Nanobody variants against Helicobacter pylori thiol peroxidase

Target, thiol peroxidase from Helicobacter pylori: MQKVTFKEETYQLEGKALKVGDKAPDVKLVNGDLQEVNLLKQGVRFQVVSALPSLTGSVCLLQAKHFNEQAGKLPSVSFSVISMDLPFSQGQICGAEGIKDLRILSDFRYKAFGENYGVLLGKGSLQGLLARSVFVLDDKGVVIYKEIVQNILEEPNYEALLKVLK

Starting nanobody, numbered sequentially along the chain: EVQLVESGGGLVQPGGSLRLSCAASGFFFGYHVMYWVRQAPGKGLEWVSEINGNGDKTKYADSVEGRFTISRDNAKNTLYLQMNSLRPEDTAVYYCAKGDRDYTRLLSIIRSRGQGTLVTVSS

Structure prediction before any mutation:
């Protein structure tokens, strides 16, 4: 039973928990131009797949900017950030912040990422959003790293993540 | 369908100025970083400048910094490059390109650039 906190609230995570060693499910997500794309990419050494509650939050934006910088330094690694934000909100933030190397994808249409990665927030004021999480997939789409950030208001462990990408 | 159409090239004397334009359609223009790249005769592509979606964050290649100014008008879906103090080595075909967060920067430029506009700087 995975739980995360937001301020004074505790959330249960809903969906199918994914663990290290599992083959990561592919899902359809929506990009900033309203095109449907597959989450999983071919031809990359690693894929970093990270959910967060909303790009409009200050912690989420810090995470996205950090990942955008790392993606620019690591061309063999695909970085994706997923949230329930509408693509319009994601696009405006990317335009303002100059995000160009990080995939920014919305789970708003089918909600398949939250369900199949087990990071959908249960009952509470953030119900229906995605917990802050980081998965790393190898070149065969197998999960080799998983972090569920217990306090939603904290950033993920970037040092541990980067060690996996070496 | 993404379309990018460059214009404003021509023949100009050293020290002169030109303003390039790029008309964009088929995507949400203000959501994307835009690029200018150029290709001199017999050379590969050279990144020249980039600008964020809102137009307030810019970067330039060392060879053009201080002489070129990238800008955009999101209401008109148009990207600009003001080129001042032009030199013979600025002679090239200039392309605008759309950043695409679903692809690497190089692949984005290859997939999503216009046909280009020729700038010739010569006495």
């Amino acid at each position: 039973m995975q739980k995360v906190t937001f301020k004074e609230e505790t959330y249960q995570l809903e969906g199918k928990a994914l663990k290290v060693g599992d083959k990561a499910p592919d899902v359809k997500l929506v990009n900033g131009d309203l095109q449907e794309v597959n989450l999983l990419k071919q031809g990359v050494r690693f894929q970093v797949v990270s959910a967060l509650p909303s790009l409009t939050g200050s912690v989420c934006l810090l995470q996205a900017k950090h990942f955008n910088e790392q993606a620019g330094k690591l061309p063999s690694v695909s970085f994706s950030v997923i949230s329930m934000d509408l693509p319009f909100s994601q696009g405006q933030i990317c335009g303002a912040e100059g995000i160009k190397d990080l995939r920014i994808l919305s789970d708003f249409r089918y909600k398949a990422f939250g369900e199949n990665y087990g990071v959908l927030l249960g009952k509470g004021s953030l119900q229906g959003l995605l917990a802050r999480s980081v998965f790393v997939l190898d070149d065969k789409g197998v999960v080799i790293y998983k972090e569920i950030v217990q306090n939603i208001l904290e950033e993920p462990n970037y040092e541990a993540l980067l060690k996996v990408l070496k | 369908e993404v379309q990018l159409v460059e214009s404003g090239g021509g023949l100009v004397q050293p020290g002169g100025s030109l303003r390039l334009s790029c008309a964009a359609s088929g995507f949400f223009f203000g959501y994307h970083v835009m690029y200018w790249v150029r290709q001199a005769p017999g050379k590969g592509l050279e990144w020249v400048s980039e600008i964020n979606g809102n137009g307030d964050k810019t970067k330039y290649a060392d060879s053009v910094e201080g002489r070129f100014t990238i800008s955009r008008d999101n209401a008109k879906n148009t990207l600009y490059l003001q080129m001042n103090s032009l030199r013979p080595e600025d002679t090239a075909v200039y392309y605008c390109a759309k950043g695409d967060r679903d692809y690497t920067r190089l692949l984005s430029i290859i997939r999503s650039r216009g046909q280009g506009t020729l700038v010739t700087v010569s006495s």

All structures were modelled and every binding outcome is a prediction drawn from them, not a measurement.

1. R101L changed a CDR3 arginine that lay against target C94, I99 and K100. The variant ranked level with the start, which remained the working design. Leucine kept target I99 and K100 and traded C94 for I104, suggesting that this position did not need a positive charge.

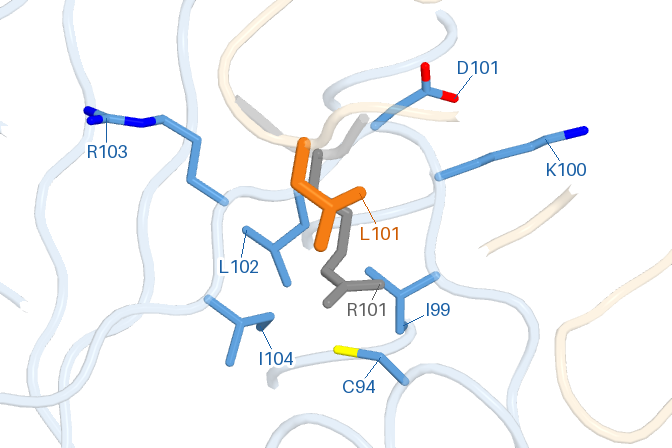
R101L, with the old side chain gray, the new one orange and target residues blue, including C94, I99, K100 and I104. Dashes in these pictures mark polar contacts in a single prediction; the text goes by what most predictions agree on, which may be fewer bonds.

2. Y31L/T104W replaced a CDR1 tyrosine resting on the target's helical F88, G91 and Q92, and a CDR3 threonine that grazed target P75. The pair scored far below the working design and was dropped. Neither new residue could be placed reliably, so the contacts offered no explanation, and either change could have been responsible.

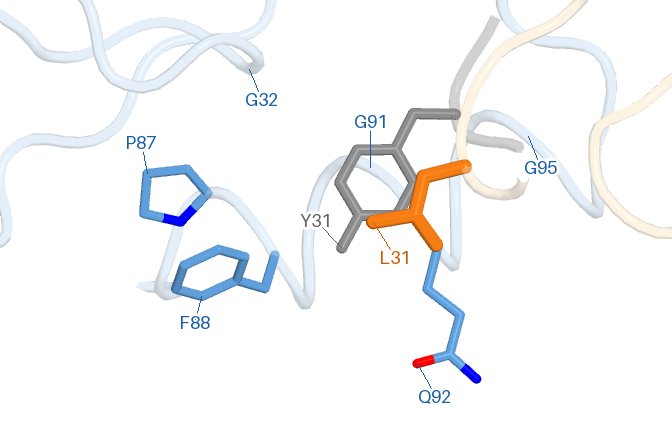
Y31L beside target F88, G91 and Q92.

3. G99D/R101Q altered two CDR3 residues: a glycine without a consistent partner and the arginine on target C94, I99 and K100. Predicted affinity increased, and both changes entered the working design. D99 met target K100, while Q101 touched target K100, L102 and R103 and hydrogen-bonded to the I104 backbone. These gains may have outweighed the salt bridges lost by binder E50 and K98, though neither change could be credited alone.

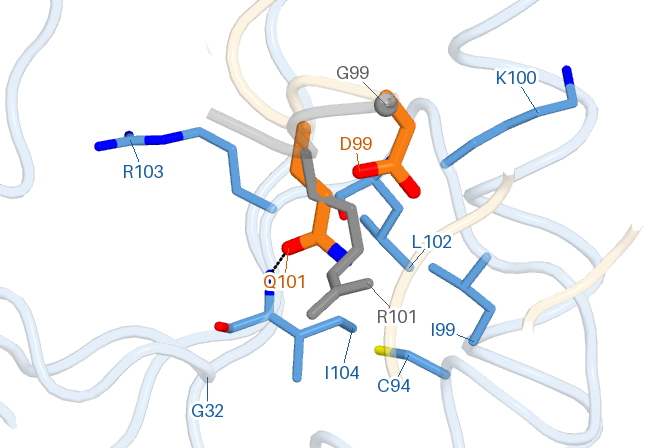
G99D/R101Q with target K100, L102, R103 and I104.

4. V33Y/N54V changed a CDR1 valine touching target G98 and K100, and a CDR2 asparagine against target G95 and A96. This variant ranked lower and was set aside. Y33 kept the same partners, while V54 retained the backbone hydrogen bond to target G95 but packed only against A96. Binder N52 lost its bond to target A96, and binder D99 and Q101 left target K100. Crowding by the tyrosine or loss of the asparagine's fit could each explain the decline.

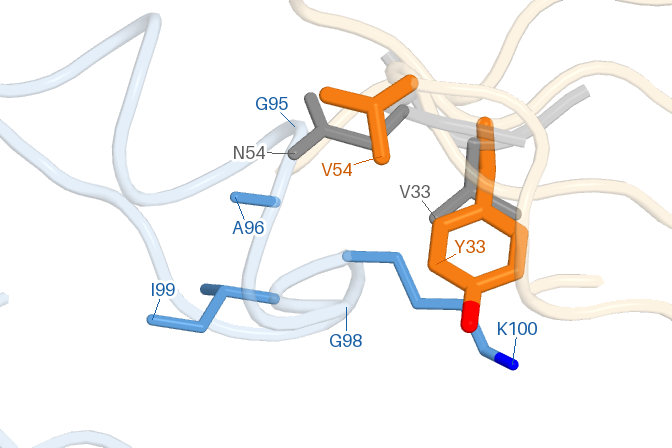
V33Y/N54V near target G95, A96, G98 and K100.

5. D102Y/Y103N, in CDR3, replaced an aspartate that formed a salt bridge with target R103 and a backbone hydrogen bond to K41, plus a tyrosine that brushed target K41, K100 and D101. Predicted affinity decreased, and neither change was kept. Both new residues hydrogen-bonded to target K41, but the salt bridge disappeared and binder Q101 rearranged its contacts. Losing the charge pair was a plausible cause, although it was not tested alone.

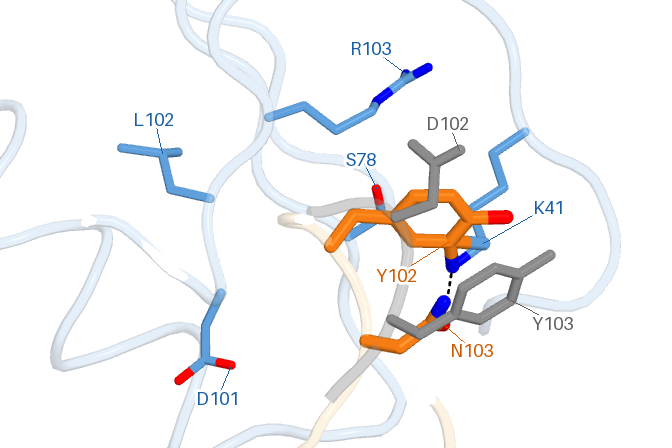
D102Y/Y103N with target K41, D101 and R103.

6. Y31N put a small amide in place of the CDR1 ring covering target G32, G91 and Q92. It scored below the working design, so tyrosine stayed. Asparagine reached only target G91, probably because it was too small to span this patch.

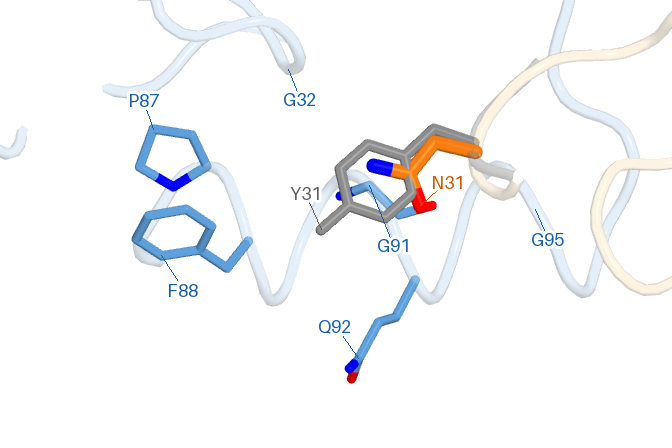
Y31N beside target G32, G91 and Q92.

7. K57V replaced the CDR2 lysine paired with target E97. Predicted affinity was essentially unchanged, and lysine was retained. Valine made no lasting contact, implying that the salt bridge contributed little, as is common for charge pairs exposed to water.

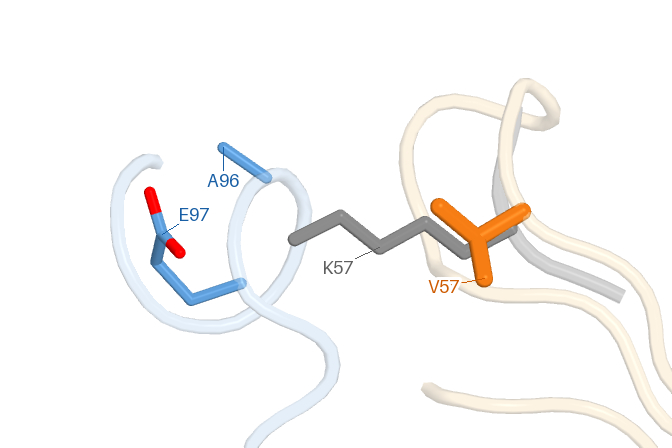
K57V near target A96 and E97.

8. Y31L, now alone, exchanged the tyrosine on target G32, G91 and Q92 for leucine. The variant ranked far lower and was discarded. No dependable binding geometry emerged, so this change was damaging even without T104W. A branched side chain may lie over the target's glycines less well than a flat ring, but the contacts did not explain why leucine fared worse than asparagine.

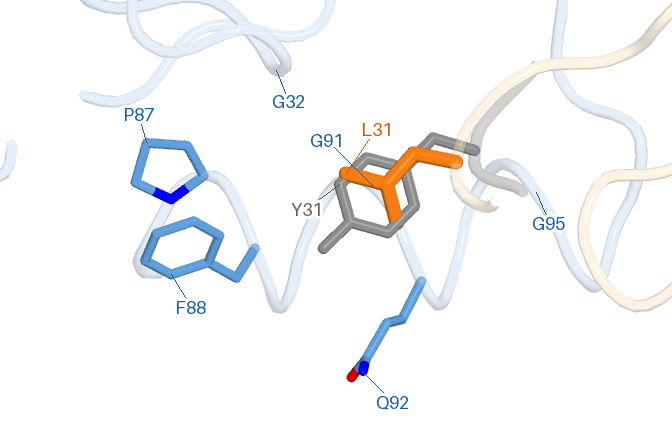
Y31L with target G32, F88, G91 and Q92.

9. L107E introduced an acid at a CDR3 position that had no regular contact with the target. It scored slightly above the working design and was carried forward. Glutamate made no steady contact either, but binder Q101 gained hydrogen bonds to the backbone of target I99 and L102. The benefit was perhaps indirect, through the shape of CDR3.

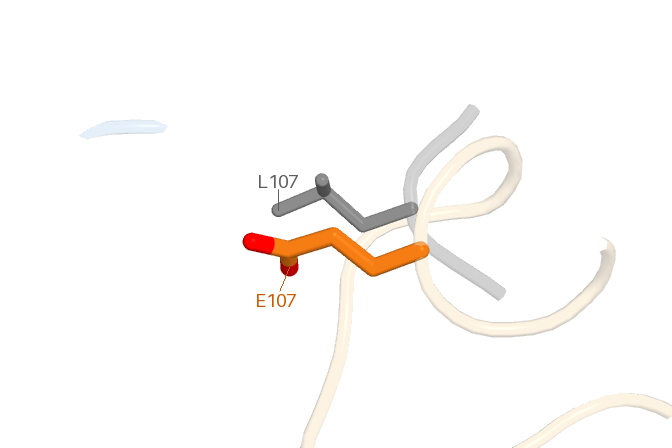
L107E, with no target residue close enough to draw.

10. T104P changed the CDR3 threonine that by now rested against target P75. Predicted affinity increased slightly, and proline joined the working design. It touched the same target residue and added no partners. Because proline restricts the backbone, it may have steadied the loop in a suitable shape.

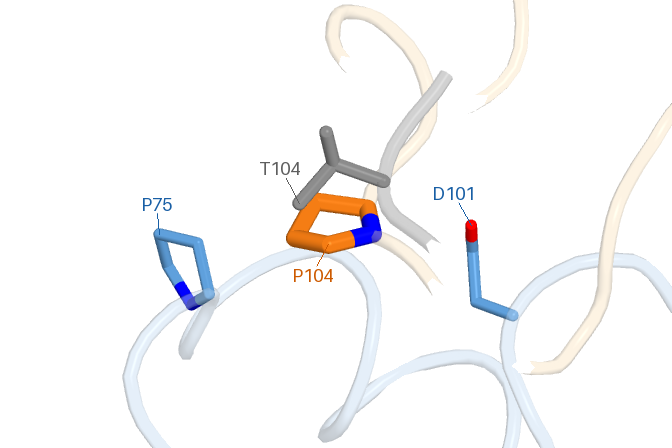
T104P near target P75 and D101.

11. Y31F removed the hydroxyl from the CDR1 tyrosine on target G32, G91 and Q92. The variant ranked slightly lower and was not adopted. Phenylalanine held target G91 and Q92 and touched F88 instead of G32. Set beside the leucine and asparagine results, this suggested that the aromatic ring did most of the work and the hydroxyl added a little.

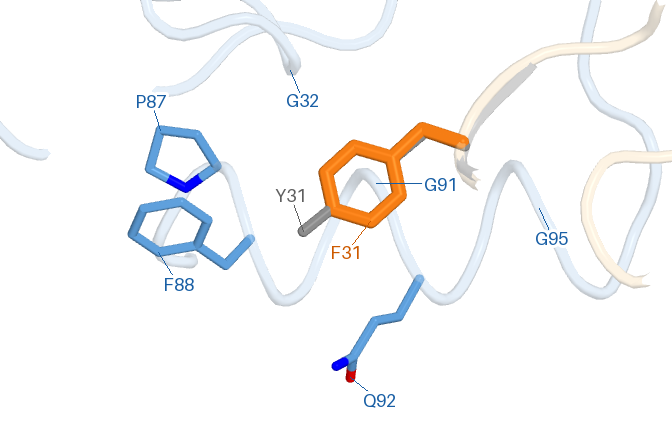
Y31F among target G32, F88, G91 and Q92.

12. D99N/P104T neutralized the CDR3 aspartate against target K100 and restored threonine where proline met target P75. The pair scored about even with the working design, which stood. N99 still touched target K100 and hydrogen-bonded to its backbone, while T104 had no stable contact. The charge at binder position 99 therefore seemed dispensable, although opposing effects of the two changes could have cancelled.

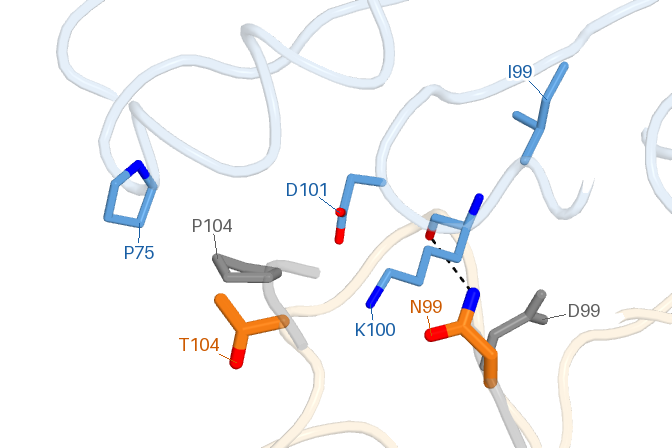
D99N/P104T with target P75 and K100.

13. Y35D replaced a CDR1 tyrosine that leaned on target K100. Predicted affinity decreased, so tyrosine remained. Aspartate formed no persistent contact despite its complementary charge, and binder R105 came near the like-charged target K100. The ring probably supported the lysine's long side chain from a distance the short acid could not bridge.

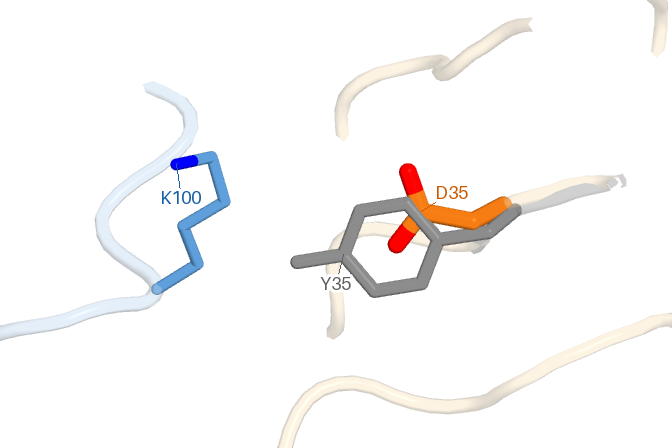
Y35D beside target K100.

14. L106R placed a positive charge at a CDR3 leucine with no steady target partner. The variant ranked about the same and was not taken forward. Arginine found no partner either, consistent with a position outside the interface.

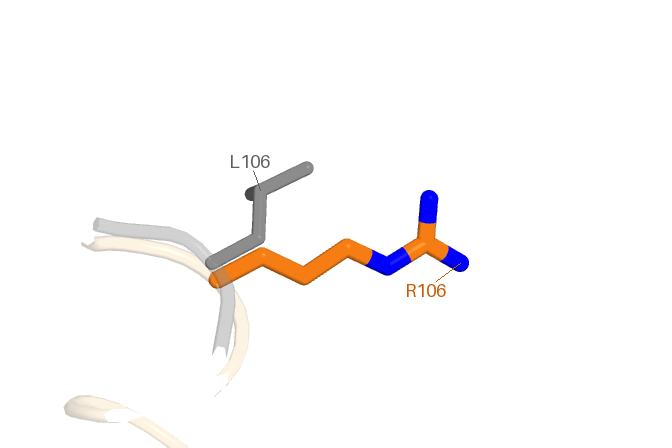
L106R, with no target residue near enough to show.

The best design overall carried G99D/R101Q/T104P/L107E and ranked far higher than the start, with a confidently predicted interface.

Final nanobody: EVQLVESGGGLVQPGGSLRLSCAASGFFFGYHVMYWVRQAPGKGLEWVSEINGNGDKTKYADSVEGRFTISRDNAKNTLYLQMNSLRPEDTAVYYCAKDDQDYPRLESIIRSRGQGTLVTVSS

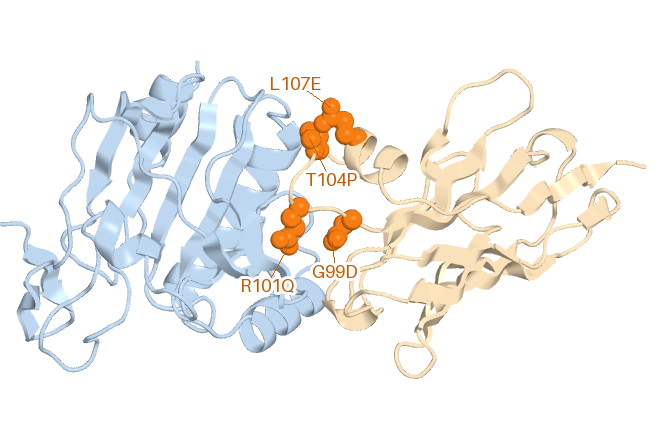
The whole final complex, with the target pale blue, the binder pale orange and side chains that differ from the start as orange spheres.

For this target, the predictions favored an aromatic ring at binder position 31, preferably tyrosine, over target G32, G91 and Q92, and another tyrosine at 35 against target K100. In CDR3 they favored D99 and Q101 together along target residues 99 to 104, with D102 paired to target R103. Proline at binder 104 and glutamate at 107 each helped slightly. Binder F28 and H32 on target D33, and binder N52 and G53 on the target G95 backbone, also formed part of the interface but were never varied.

The predictions argued against leucine or asparagine at binder 31, aspartate at 35, and the combinations V33Y/N54V and D102Y/Y103N. They were largely indifferent to K57V and L106R. Ring packing and hydrogen bonds to the target backbone appeared to be better guides than charge matching alone.